Designing an antibody Fv against Plantactinospora flavin reductase

Target, flavin reductase from Plantactinospora: MYGPHARFRPHTPARPSFRCRTCGAPWPCQPARLGLLRAYRDNRIGLLVYLASQLQHALQDLPTTDPRELSARIVYWLPRSRPP

Starting Fv, with heavy (HC) and light (LC) chains each numbered sequentially: VH: QVQLVQSGAEVKKPGSSVKVSCKASGYTFTNPLIHWVRQAPGQGLEWMGEIATGSGYTDYNQRFKGRVTITADESTSTAYMELSSLRSEDTAVYYCARLLLRPGNSEDIWGQGTLVTVSS VL: DIVMTQTPLSLSVTPGQPASISCRSSQSLVDDDGDNLLHWYLQKPGQSPQLLIYEASNRASGVPDRFSGSGSGTDFTLKISRVEAEDVGVYYCMQKLHLPFTFGQGTKLEIK

Modelled complex:
């Protein structure tokens, strides 16, 4: 099956699991990370604002997970150098 | 095509640790997620935790918090589950599995299981 | 933890007759896309579990159409329209919406 008949599902977090809607991995999955870096390649502040809002949702959804682990997972995966 | 092959059966004493390996072969890159599930003799299935091999992120069933450590070595395509402070109730078959939230075009793949016996 | 309750725990069926297995969760299994993150597995004697039904109602690849799943929210059903000898084993429902992921107790299906 090709192209338009495949249903697009974004690599965004499903709630309340906070797993990728498409692949099921803990969000952000690898495709989500790459897509975010590409989409925000000239807007690092916008990316950080977006990730901070997602961290807020993850804290609500995953109350038993250590907030430091969630912060590392959701925000601190970002490379220190410029995005490609 | 994709297989998960686990290390062999082990007999352990209470208080010791066990580390079970799970080697993937024929593996195609699509956000691999390796789960660990155990089954005591004559009992049901119990989810222990998972690792997202690309990101290294782990999640654990809090029932095993502090006793289970899941790791992966991408260079050898091998995941590991280590369970410490073993008790007799930890006697079980331990499975590694690639369980997809949305299987779609990909299949769930299970290892053959590793029997761990904890006895005095 | 989400408790998954299966009924019956054991089922003895004459070949060719239907079978039905219920799975009830202690919380809704619907995500914000409206999908039910409830899956059915079969563990045949001496084998690892295998996926039968994903997201409540979708048959996995290679699963015969005599298997069907239904339900939403907290109540789910697996049906086998005509039981065959190869269907023996233990059936498990599993939820993947809330950590930790949890399984039902299992339903053992035997041929009468």

Every structure and effect on binding described here is computed, not measured.

Step 1. HC N31->D / LC D33->E / LC D35->Y / LC L97->I is predicted to fall far short of the running best, the starting design. Beforehand, LC D33 forms salt bridges with target R9 and R21, and LC D35 with target R9. The variant cannot be placed reliably. Disturbing this acidic cluster is a plausible cause, although no mutation is isolated.

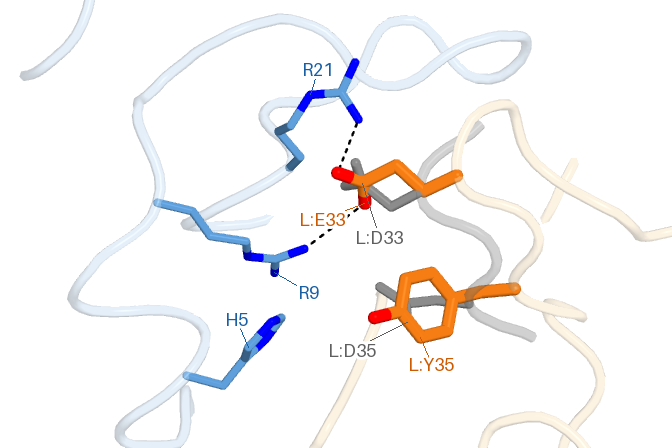
LC D33->E / LC D35->Y beside target H5, R9 and R21, with old side chains gray, new ones orange and target residues blue. Throughout, dashed lines are the polar contacts of just the one model drawn; the description keeps to bonds found in a majority of the models.

Step 2. HC N31->M / HC R102->W / LC D32->I / LC L97->H versus the running best: much weaker predicted binding. HC R102 originally hydrogen-bonds to the backbone of target R21, while LC D32 pairs with its charge. Isoleucine cannot supply that pairing, but with four mutations and an uncertain pose, the cause stays open.

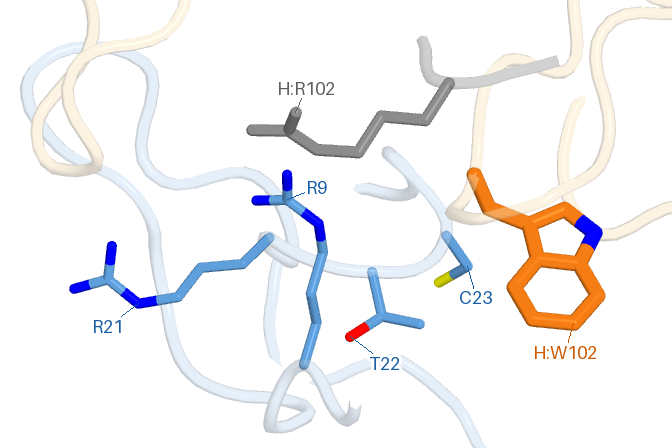
HC R102->W, overlaid on the earlier pose, with target R9, R21, T22 and C23.

Step 3. If we introduce HC E50->L, we expect far looser binding than with the running best. The glutamate, in CDR-H2, forms a salt bridge with target R19. No dependable pose emerges for leucine, but this single mutation suggests that the arginine needs an acidic partner here.

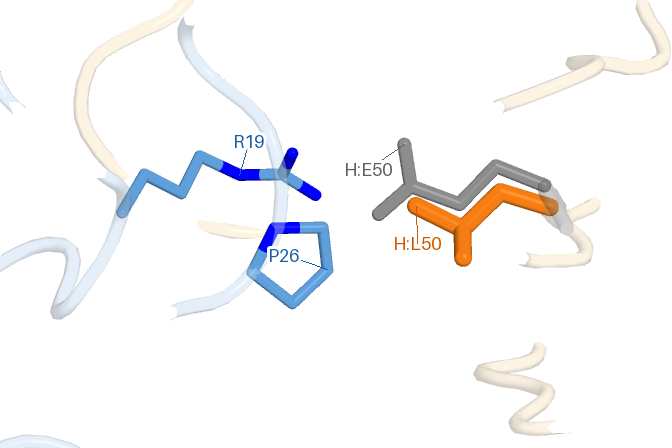
HC E50->L, overlaid on the earlier pose, with target R19 and P26.

Step 4. Against the running best, HC N31->H / HC D59->V / HC R102->A / LC H98->E is predicted to make a much poorer binder. It removes the side chains through which HC D59 pairs with target R19, HC R102 rests against target R9 and R21, and LC H98 meets target P16. Any of these losses may matter; the new contacts are unresolved.

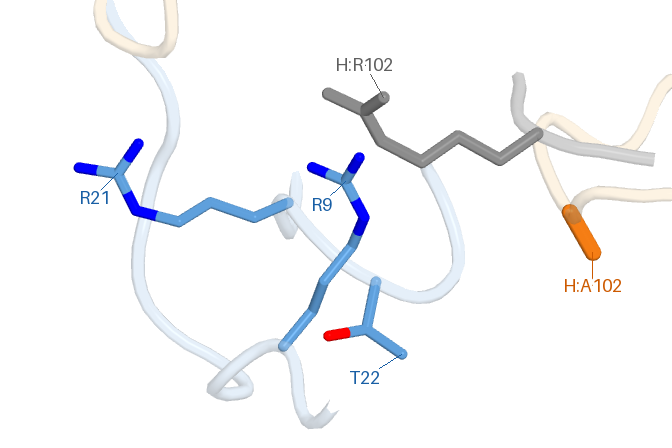
HC R102->A, overlaid on the earlier pose, with target R9, R21 and T22.

Step 5. LC D32->K, compared with the running best, is predicted to reduce affinity. This CDR-L1 aspartate hydrogen-bonds to the backbone of target R15 and forms a salt bridge with target R21. The variant's placement is uncertain, but reversing the charge probably turns attraction to this arginine-rich loop into repulsion.

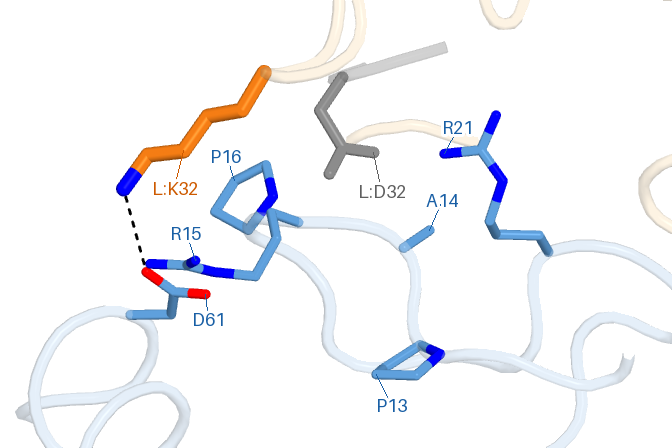
LC D32->K with target P13, A14, R15, P16 and R21.

Step 6. HC E50->D / HC R102->Q / LC D32->E / LC F101->N greatly underperforms the running best in the prediction. Originally, HC E50 and LC F101 both engage target R19, while HC R102 and LC D32 hold target R21. Both acids keep their charge, so altered reach or lost packing may be responsible, though no trustworthy pose shows which.

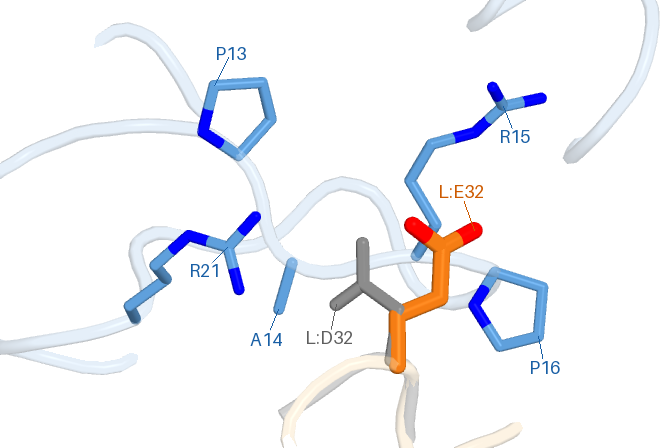
LC D32->E, overlaid on the earlier pose, with target A14, R15, P16 and R21.

Step 7. HC N31->M / LC D33->Q comes out weaker than the running best in modelled binding. HC N31 only grazes target Q30 and P31, whereas LC D33 pairs with target R9 and R21. Losing that charge is the likelier explanation, although the variant's contacts cannot be assigned. The starting design remains the running best.

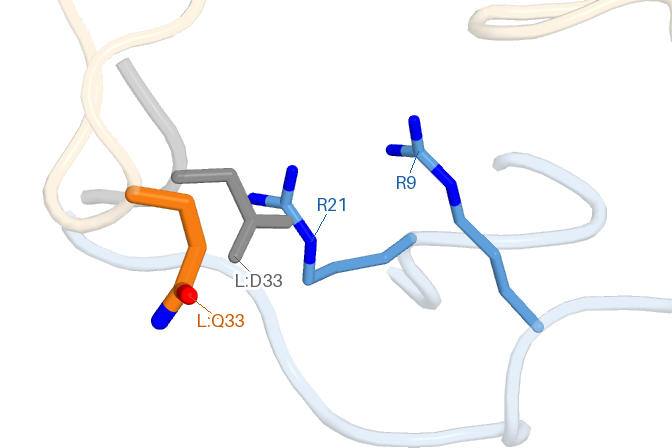
LC D33->Q with target R9 and R21.

Step 8. With HC L33->I, we expect tighter binding than with the running best. Leucine at this CDR-H1 position contacts target A25; isoleucine reaches target P26 as well, suggesting that its branching suits this small nonpolar patch. The pose also shifts: HC D59 trades its salt bridge with target R19 for a hydrogen bond to target T65, and HC R102 moves away from the like charge of target R9. The mutation is kept.

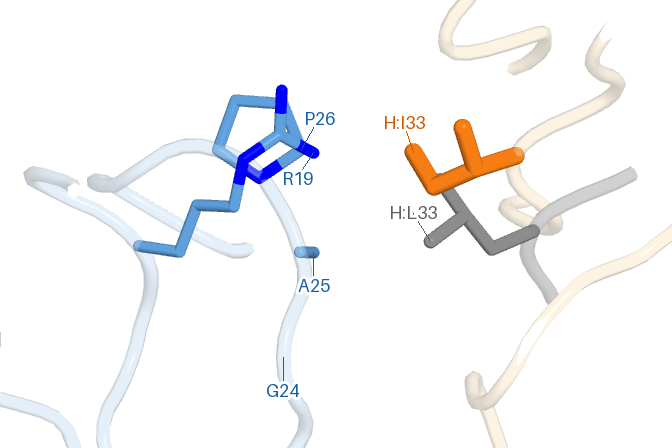
HC L33->I with target R19, G24, A25 and P26.

Step 9. Against the running best, HC L100->I / LC L97->V / LC L99->F / LC F101->E is predicted to give a poorer binder. In CDR-L3, LC V97 adds a backbone hydrogen bond with target S17, and LC E101 replaces aromatic packing against target R19 with a salt bridge. However, HC Y57 and HC D59 lose hydrogen bonds to target R73 and T65, respectively, and HC R102 again approaches target R9. These costs may outweigh the gains, and the set is dropped.

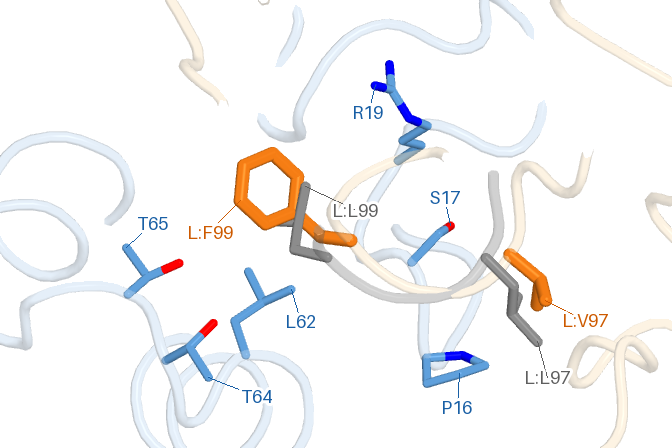
LC L97->V / LC L99->F with target P16, S17, R19, L62 and T65.

Step 10. HC S55->Q / LC K96->Y, compared with the running best, is predicted to enhance affinity. In CDR-H2, the serine scarcely reaches target R33, while the longer glutamine hydrogen-bonds to the backbone of target P26 and P28. LC position 96 makes no lasting target contact either way. The glutamine offers the visible explanation, though the tyrosine could help indirectly. Both carry forward.

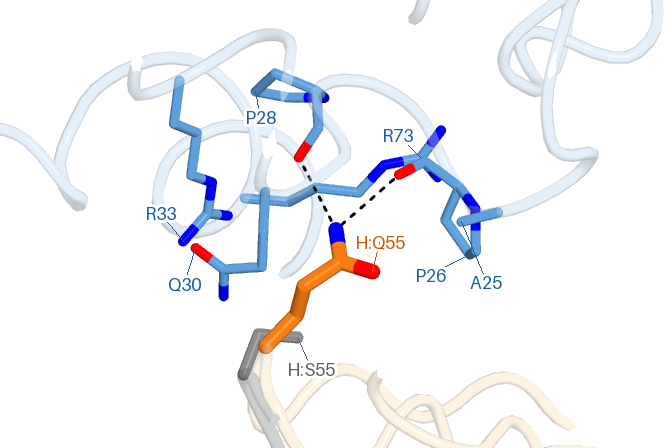
HC S55->Q with target P26, P28, Q30 and R33.

Step 11. HC Q55->E is predicted to underperform the running best. Glutamate has a similar shape but cannot donate hydrogen bonds to backbone carbonyls, which probably explains why the bonds to target P26 and P28 vanish. It only brushes target R33, and HC Y57 loses its hydrogen bond to target R73. Glutamine stays.

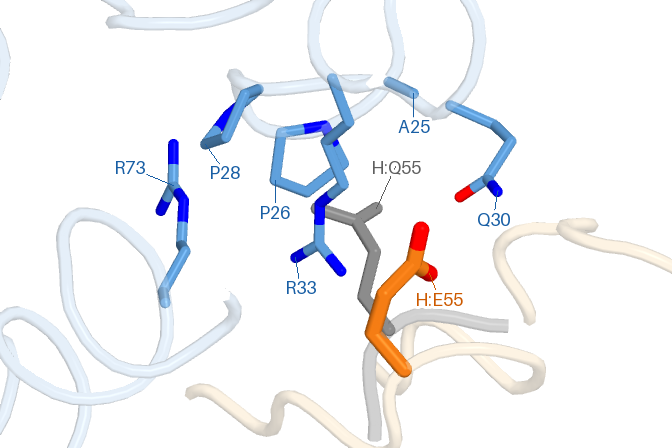
HC Q55->E with target P26, P28, R33 and R73.

Step 12. HC G104->S versus the running best: roughly equivalent predicted binding. The CDR-H3 glycine has no consistent target contact, whereas serine hydrogen-bonds to the backbone of target T22. LC D33 and LC D35 also gain salt bridges with target R9. The contacts do not explain the flat outcome, and the running best is unchanged.

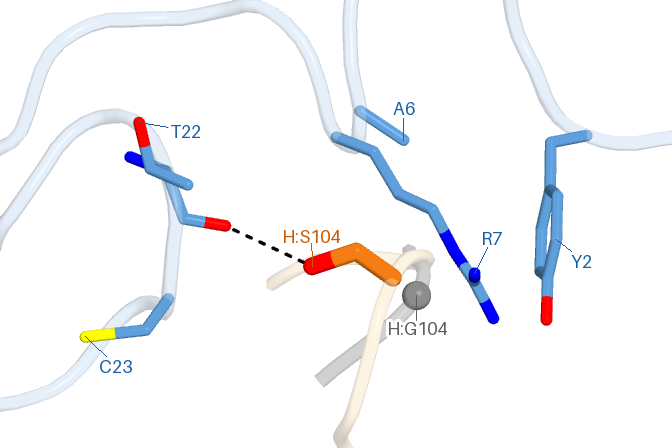
HC G104->S with target T22 and C23.

Step 13. If we introduce HC A52->V / HC G104->S / HC N105->S / HC S106->G, predicted binding tightens relative to the running best. HC V52 keeps the alanine's contact with target P26, and HC S104 bonds to the backbone of target T22. HC S105 replaces packing against target C23 with a hydrogen bond to its backbone, while HC position 106 stays unengaged. HC Q55 exchanges its bond to target P26 for one to target R33. Small hydroxyl side chains may suit this stretch of target backbone, though HC G104->S alone makes little difference. All four mutations are kept.

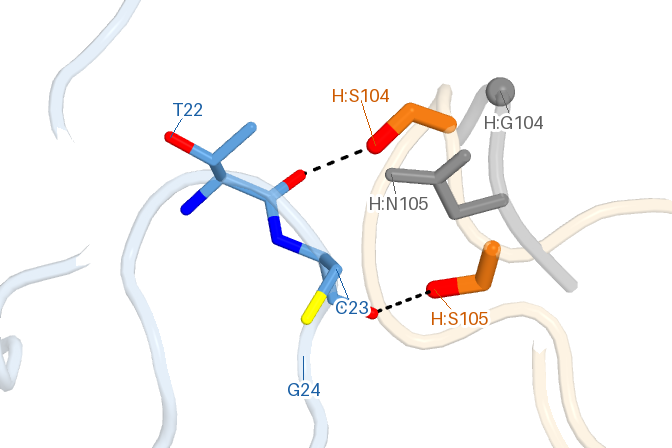
HC G104->S / HC N105->S with target T22, C23 and G24.

Step 14. Against the running best, HC R102->N is predicted to leave a far poorer binder. The CDR-H3 arginine lies along target T22, C23 and G24. Asparagine retains the hydrogen bond to the backbone of target R21 but packs only against target C23. The long side chain's coverage appears to be worth more than any repulsion from target R9, and arginine stays.

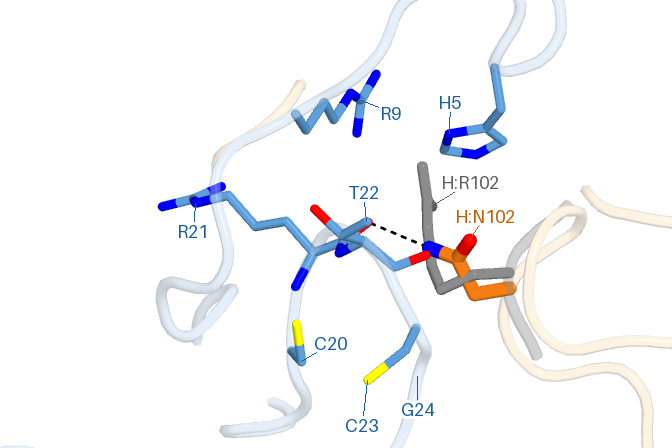
HC R102->N with target R9, R21, T22, C23 and G24.

Step 15. LC D31->F / LC L97->Y, compared with the running best, is predicted to reduce affinity sharply. LC D31 only skims the target, whereas phenylalanine sits against target A14 and R21; LC position 97 contacts target P16 either way. Meanwhile, LC D32 loses packing with target A14, HC L101 with target R19 and HC R102 with target G24. Added bulk or lost negative charge may be responsible. Neither mutation is kept.

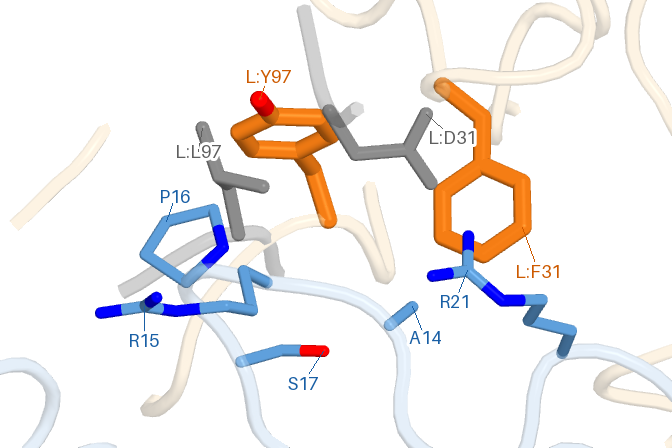
LC D31->F / LC L97->Y with target A14, R15, P16 and R21.

The best design overall comes from step 13 and is predicted to bind far better than the start. It carries HC L33->I / HC A52->V / HC S55->Q / HC G104->S / HC N105->S / HC S106->G / LC K96->Y.

Final sequence: VH: QVQLVQSGAEVKKPGSSVKVSCKASGYTFTNPIIHWVRQAPGQGLEWMGEIVTGQGYTDYNQRFKGRVTITADESTSTAYMELSSLRSEDTAVYYCARLLLRPSSGEDIWGQGTLVTVSS VL: DIVMTQTPLSLSVTPGQPASISCRSSQSLVDDDGDNLLHWYLQKPGQSPQLLIYEASNRASGVPDRFSGSGSGTDFTLKISRVEAEDVGVYYCMQYLHLPFTFGQGTKLEIK

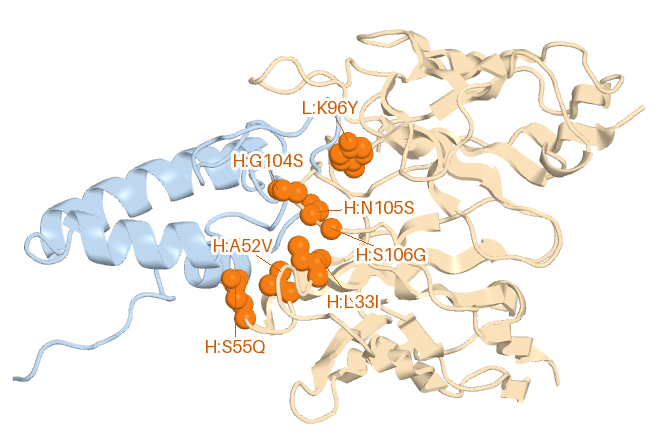
The final complex, with the target pale blue, the binder pale orange and side chains that differ from the start as orange spheres.

The predictions favor acids facing the target's loop arginines: HC E50 for target R19, and LC D32, D33 and D35 for target R9 and R21. Single mutations support HC E50 and LC D32 most directly. They also favor isoleucine at HC 33 against target A25 and P26, a long arginine at HC 102 along target T22 to G24, and a neutral amide over an acid at HC 55. HC V52, S104 and S105 have support only as part of a group. HC Y57 and D59 hold target R73 and T65, while LC L97, H98 and F101 cover target P16 and R19.

The predictions disfavor removing or reversing the charge at HC 50 or LC 32, shortening HC R102, and placing aromatics at LC 31 and 97 together. An added hydrogen bond or salt bridge does not by itself ensure better predicted binding, especially when existing contacts give way.